# Nanobody design against a YjbQ family protein

The target is a YjbQ family protein from Methanosalsum natronophilum, or possibly one domain of it.

Target sequence: MKILTRKRTDIIDITSRVNSQIQKSDLNDGICVIYSKHTTNSLVINENEKKLLSDISKLLAKLIPDGKDYLHDSIDNNAAAHLKSTLLNNSLAVPFKNKELELGRWQSLFLFEFDGPRERNLLVSLVKCDNFY

Starting nanobody, numbered sequentially like the target: QVQLVESGGGLVQAGGSLRLSCTASGRTSSIDAMAWFRQAPGKEREFLATVSFGNDRKYYMDSVKGRFTISRDKGKNTVYLQMDSLKPEDTAVYYCTAMLQFEVGKEYWGQGTQVTVSS

Predicted starting complex, target first:
């Protein structure tokens, strides 16, 4: 699954794209694993509310500012992106039933871009599972 | 707020070149990226290219890669789209957009400039 990011730090709701992959599959129930093949982005579950997403973006910029004296910036000029990626997840595992993600009312799936613009590659793997407790 | 003004559109023969400009005014110090879109008659808006202000990185859609070049003038808050080897299929209204730092999911749009490529 390819996601285009259009700026250096970007937040993209991927929920409907992931649901579309489930809808096209032969499975009704299982576990959806979303995996980022990159080291300068992350996958996050949170509420899709624009002011909250802005607050999260500001928090990450405050905790790990660009342009500090990071050792990796002498090699690539993106150390802050790698550090933010390390603090967060590069994979998500979400159950699905009846070809829909088992998300809570306020949950959406996000790609957090830290080193865009880029085309990002996310692997969506569906694992058959018949038992949900 | 940010206002965007595009210029440089017009009529050009196939194989020709045009250079579009987009100048931003207002809260320009908060701009994190600028991009170009186009909309042909009866079609949806198509993303073409972006430049990130934080790292000067650029991304091009495959449909224009190698023919179009996005660039910026940091001193003038201006972004350019150099369009070479133009085809009749490139006929569209071309739009400039800007995205501000920390404004998730919000884009500012210019009014557009018409580009017409005759065969």

All structures and effects described here come from computation, not experiment.

## CDR2 and the target's loops

The first candidate changes S to R at position 52 and N to T at position 55, both in the binder's CDR2. S52 hydrogen-bonds to the backbone of target R8 and rests against P117, while N55 touches R8 and bonds to the backbone of G116. This variant brings a large loss of predicted affinity relative to the incumbent, the best design so far. No reliable pose emerges. Arginine may be too large for the serine's place, and threonine too short to replace the amide, but their effects cannot be separated.

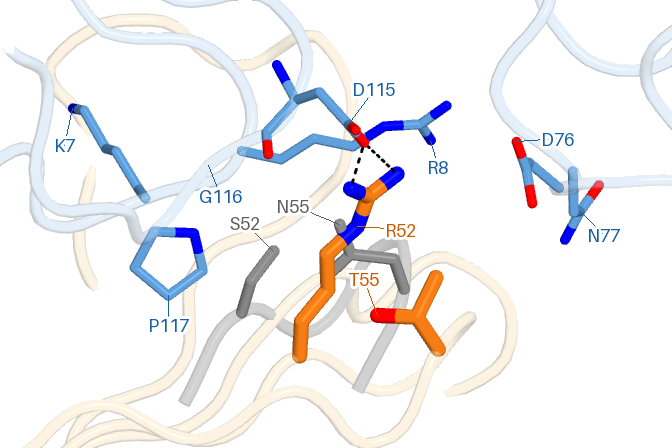
S to R at position 52 and N to T at position 55 near target R8, G116 and P117, with old side chains gray, new ones orange and target residues blue. Throughout, dashed lines are the polar contacts of just the one model drawn; a bond that most other predictions lack is treated as absent in the text.

Next comes Y to R at position 59, where the binder's ring lies against target L4, P117, R118 and E119. What this mutation does is sharply reduce predicted binding. The complex cannot be modelled with confidence. Arginine could in principle pair with E119, but it likely gives up broad ring packing and brings positive charge near R118.

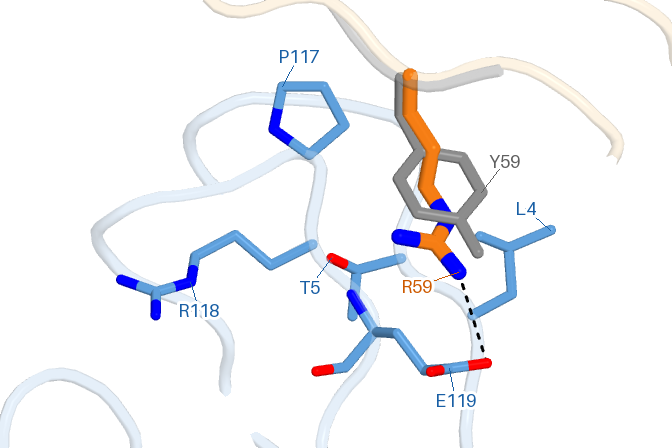
Y to R at position 59, with target L4, P117, R118 and E119.

Another candidate changes R to S at position 57. Binder R57 forms a salt bridge and a backbone hydrogen bond with target D115 and packs against P117, although it lies near the like-charged R118. With serine in place, predicted binding falls. The short side chain only grazes G116 and P117, suggesting that the bonds to D115 outweigh any repulsion from R118.

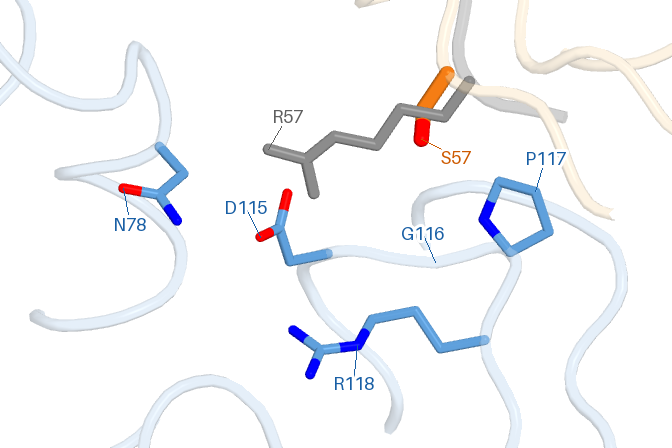
R to S at position 57, with target D115, G116, P117 and R118.

## CDR3 and its neighbours

In CDR3, binder E107 forms a salt bridge with target R6. Under the mutation E to G at position 107, the predicted affinity moves downward. Glycine makes no lasting contact, and a new backbone hydrogen bond from binder E103 to target K7 does not compensate. The acid probably matters because it offsets the charge of R6, which is flanked by the binder's nonpolar F37, F47 and M99.

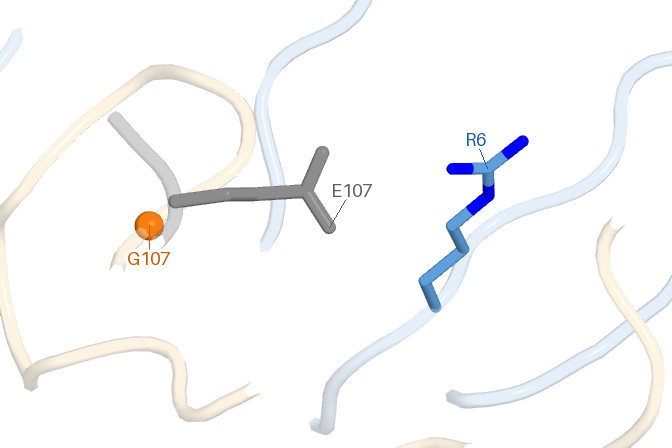
E to G at position 107, with target R6.

The next candidate combines G to I at position 54 with V to G at position 104. Binder G54 hardly reaches target R8, whereas V104 sits against I11 and L53. The variant gives rough parity in predicted affinity, and the incumbent stays. I54 now packs against R8, while G104 merely brushes K50. Binder D32 gains contacts with K7 and R8, and S52 loses its hydrogen bond. Gains along this target loop may balance the lost valine packing.

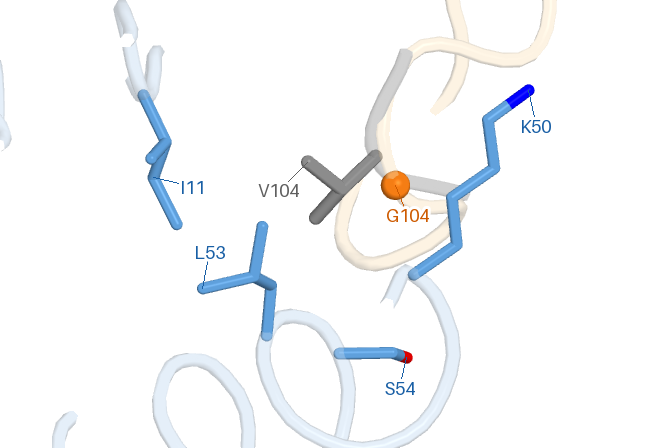
V to G at position 104, with target I11, K50, L53 and S54.

F to D at position 102 is paired with E to Y at position 107. Binder F102 lies on a target helix, against S57, K58 and A61, with its backbone bonded to S54; E107 holds R6. What the pair does is reduce predicted binding. The nanobody adopts a different pose, in which D102 has no stable partner and Y107 packs against L4 and bonds to its backbone. Removing both the ring and the salt bridge plausibly unsettles the original arrangement.

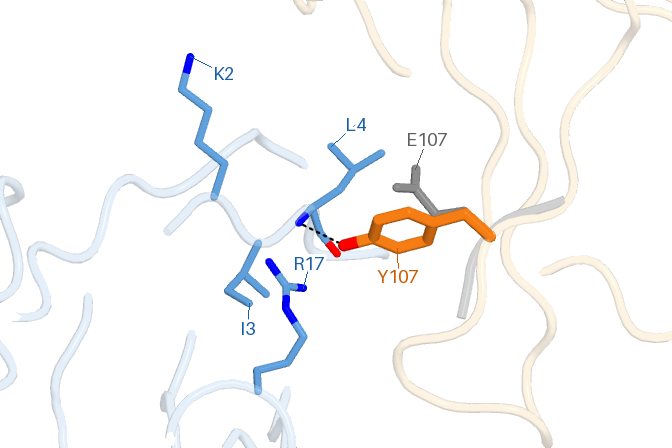
E to Y at position 107 near target K2, I3 and L4, with the old binder laid onto the new pose.

## Around target P117 and K7

R to F at position 57 puts a ring in place of the binder's partner for target D115. With phenylalanine in place, modelled binding falls. F57 still packs against P117 but cannot bond to D115. Together with the serine result, this suggests that the site needs the arginine's charge and hydrogen bonding, and that bulk alone is insufficient.

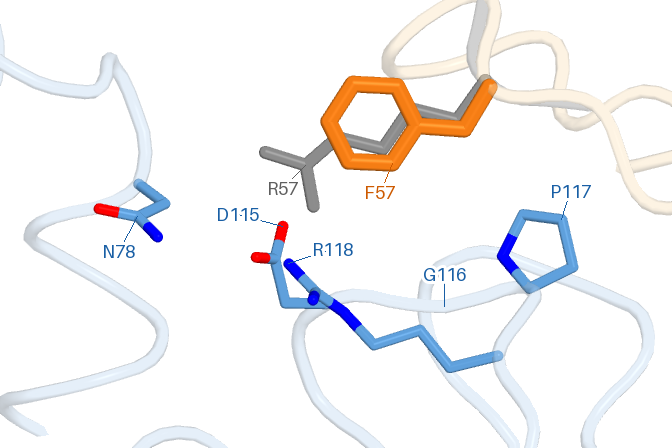
R to F at position 57, with target D115, P117 and R118.

A related candidate carries D to N at position 32, in CDR1, and R to Y at position 57. Binder D32 only skims target K7 and T9, while R57 pairs with D115. Under these mutations, the predicted affinity moves steeply downward. There is no dependable pose to inspect. Losing the D115 salt bridge probably contributes, and neutralizing an acid near K7 may add to the cost.

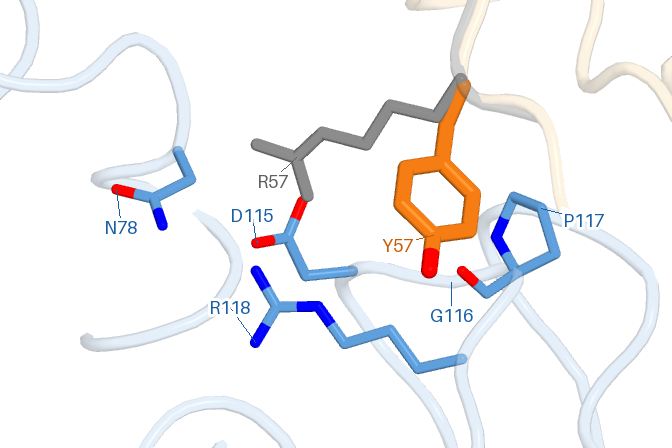
R to Y at position 57 near target D115, P117 and R118, with the variant laid onto the earlier design's pose.

The following candidate changes Y to W at position 59 and L to F at position 100. Binder Y59 covers target L4 and P117 through E119, and L100 bonds to K7 through its backbone. This variant shows a loss of predicted affinity. Both new residues keep those contacts, while binder S52 loses its bond to R8 and R57 is no longer close to R118. The larger rings may shift CDR2, but the contacts do not clearly explain the result.

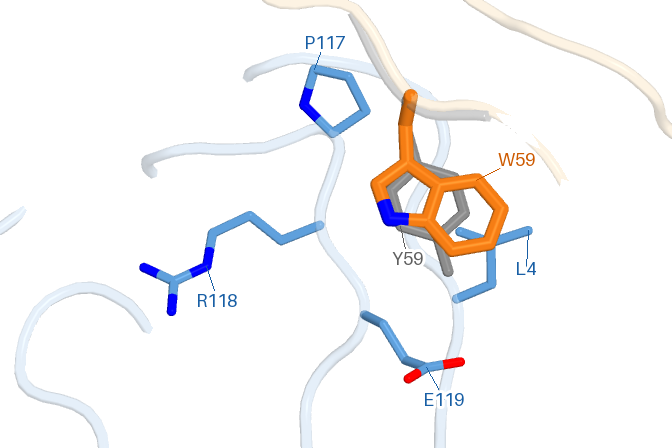
Y to W at position 59, with target L4, P117, R118 and E119.

D to Y at position 32 comes with S to T at position 52. Binder D32 lightly touches target K7 and T9, and S52 sits between R8 and P117. What these mutations do is greatly reduce predicted binding. No trustworthy pose is found. Threonine retains a hydroxyl, but its extra methyl may crowd a tight site; the bulky tyrosine could equally be responsible.

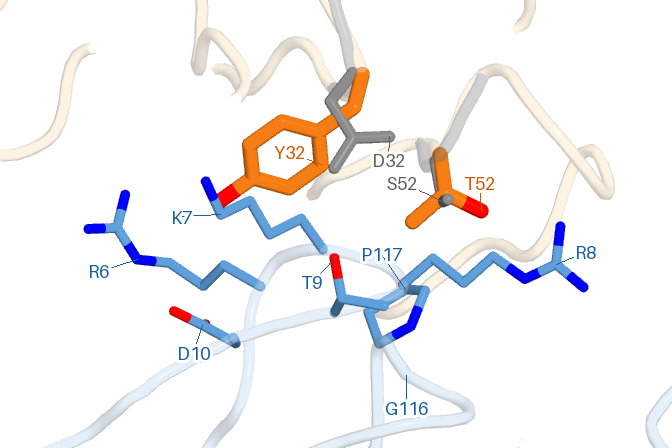
S to T at position 52 and D to Y at position 32 near target K7, R8, T9 and P117, with the variant laid onto the earlier design's pose.

Another pair is D to R at position 32 and T to R at position 50. Binder D32 lies at the edge of target K7, while T50 bonds to the backbone of R6 and packs against R6 and P117. With both arginines in place, predicted binding falls a long way. The pose is again uncertain. Long, positive side chains probably suit neither the space nor the charge of a loop made of R6, K7 and R8.

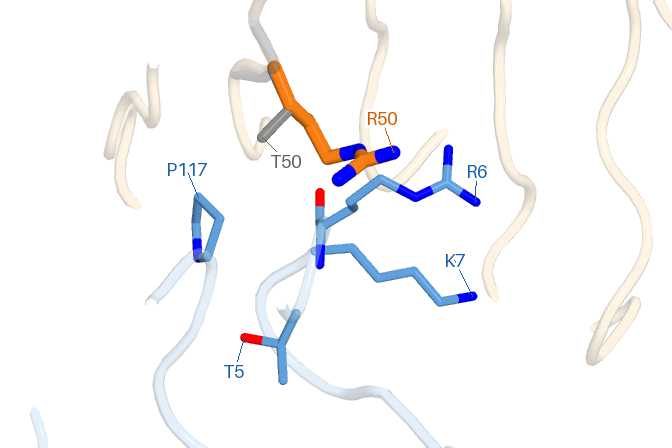
T to R at position 50 near target R6, K7 and P117, with the variant laid onto the earlier design's pose.

T to P at position 50 is combined with F to M at position 102, replacing the binder's hydroxyl at target R6 and its ring on the helix. Under this combination, the predicted affinity moves downward. P50 keeps the packing but lacks the hydrogen bond, and M102 keeps the helix contacts except A61. Binder S52 loses its bond to R8 and N55 its packing there, although D32 and R57 gain some packing. A looser hold on the R6 to R8 loop is one plausible cause.

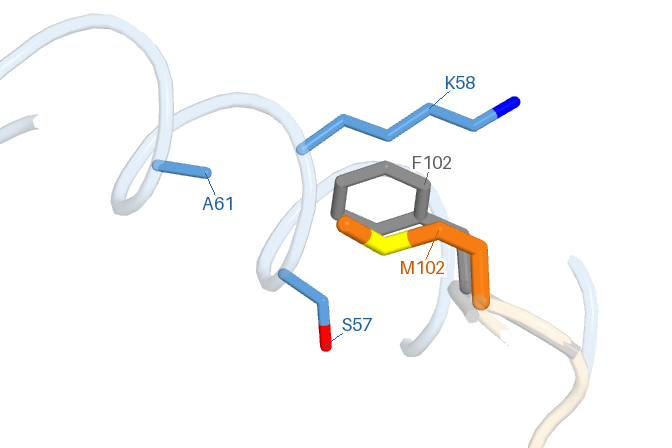
F to M at position 102, with target S57, K58 and A61.

## Along the R6 to T9 loop and the helix

L to I at position 100 alters a binder residue whose contact is a backbone hydrogen bond to target K7. The variant is at about parity in predicted affinity, so the incumbent stands. I100 loses that bond and only grazes K7, but binder D32 now packs against K7 and forms a salt bridge with it, and the backbone of G105 bonds to target K50. These exchanges appear to cancel.

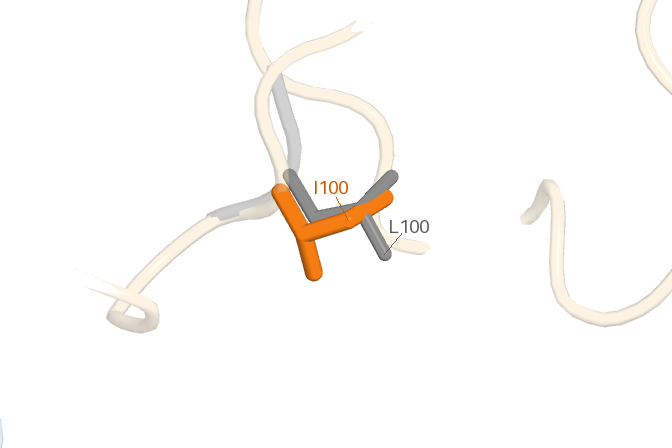
L to I at position 100, with no target residue close enough to be drawn.

The next candidate changes N to L at position 55 and E to M at position 103. Binder N55 touches target R8 and bonds to G116, while E103 has only slight contact with K7 and S54. What the pair does is reduce predicted binding. L55 still packs against R8 but cannot make the hydrogen bond, and M103 gains a backbone bond to K7. The missing amide is a likely cost, though removing an acid near K7 may also matter.

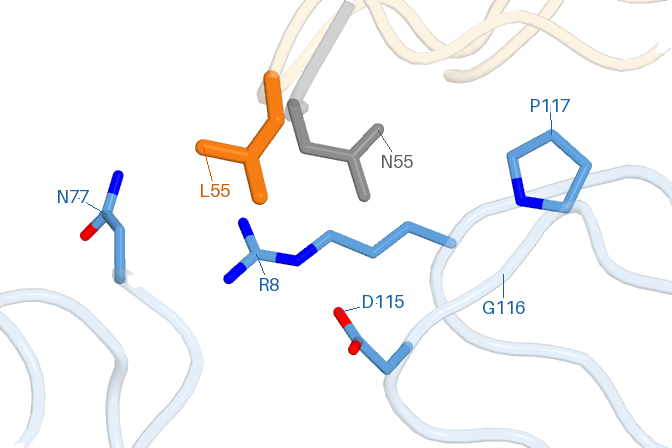
N to L at position 55, with target R8, G116 and P117.

G to D at position 54 comes with K to Y at position 58. Binder G54 scarcely meets target R8, and binder K58 scarcely meets P117. With these mutations in place, predicted binding rises, and the candidate becomes the incumbent. D54 packs against R8, Y58 remains marginal, and binder D32 gains packing and a salt bridge with K7. Adding an acid and removing a lysine should both suit the positive target loop, so neither can be credited alone.

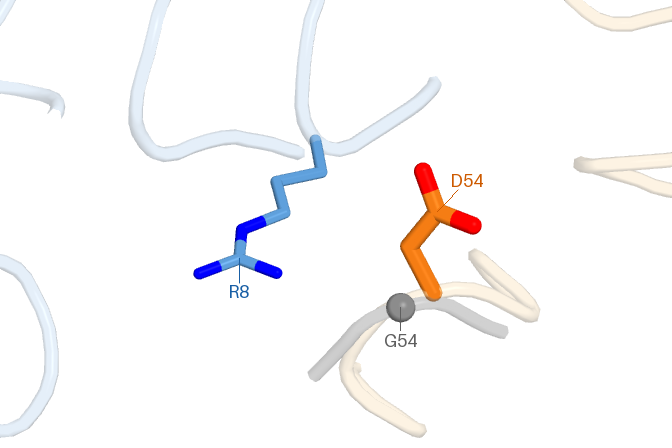
G to D at position 54, with target R8.

On this new incumbent, V to Y at position 104 enlarges the binder side chain that touches target I11 and L53. Under this mutation, the predicted affinity moves upward, and the tyrosine is kept. Y104 retains both contacts, reaches K7, T9, D10 and S57, and hydrogen-bonds to S57. Binder D54 also forms a salt bridge with R8, and the backbone of E103 bonds to K7. The ring seems to fill a space between loop and helix that valine only partly occupies.

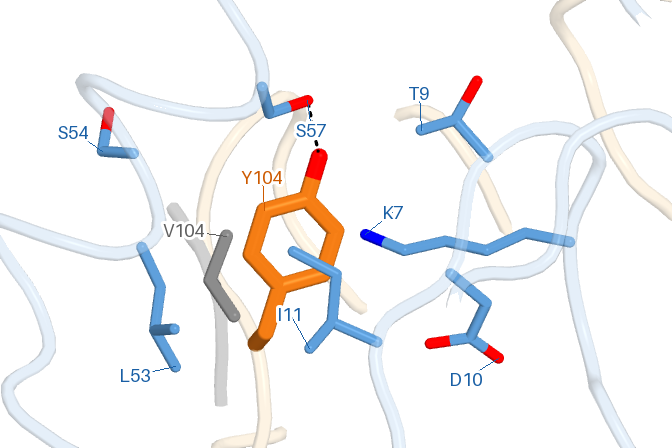
V to Y at position 104, with target K7, T9, D10, I11, L53 and S57.

## What the target asks of a binder

The best design carries G to D at position 54, K to Y at position 58 and V to Y at position 104. Its modelled interface is confident, and its predicted binding is far better than that of the starting nanobody.

Final sequence: QVQLVESGGGLVQAGGSLRLSCTASGRTSSIDAMAWFRQAPGKEREFLATVSFDNDRYYYMDSVKGRFTISRDKGKNTVYLQMDSLKPEDTAVYYCTAMLQFEYGKEYWGQGTQVTVSS

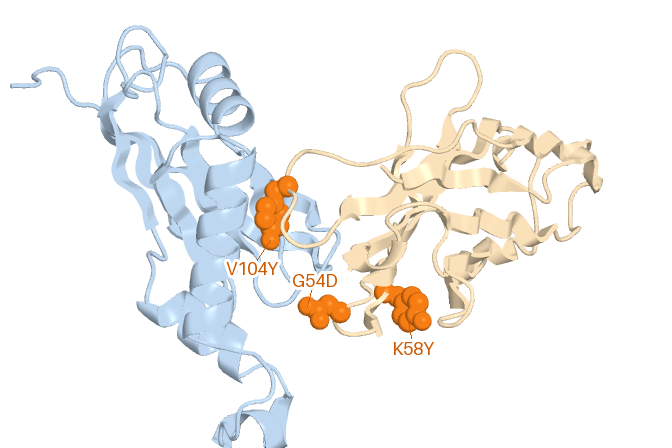
The whole final complex, with the target pale blue, the binder pale orange and the side chains that differ from the start shown as orange spheres.

The predictions favor a binder that meets the target's positive loop with acids: E107 for R6, D32 for K7 and D54 for R8, although D54 also lies near the like-charged target D66. They favor compact polar side chains at binder positions 50, 52 and 55, which bond to the backbones of target R6, R8 and G116. This preference is less certain, because those positions change only in paired mutations. At position 57 the preferred charge reverses, with arginine pairing with target D115.

Aromatic rings supply much of the modelled packing. Binder Y59 covers target L4 and P117 through E119, F102 lies on the helix, and Y104 links helix and loop, while framework F37 and F47 support R6.

The predictions argue against removing the charge at binder position 57 or 107, and against arginine at 59. More tentatively, they disfavor added bulk at 50 or 52 and new positive charge facing the R6 to R8 loop. Extra size appears most useful at position 104, where a tyrosine can both pack and form a hydrogen bond.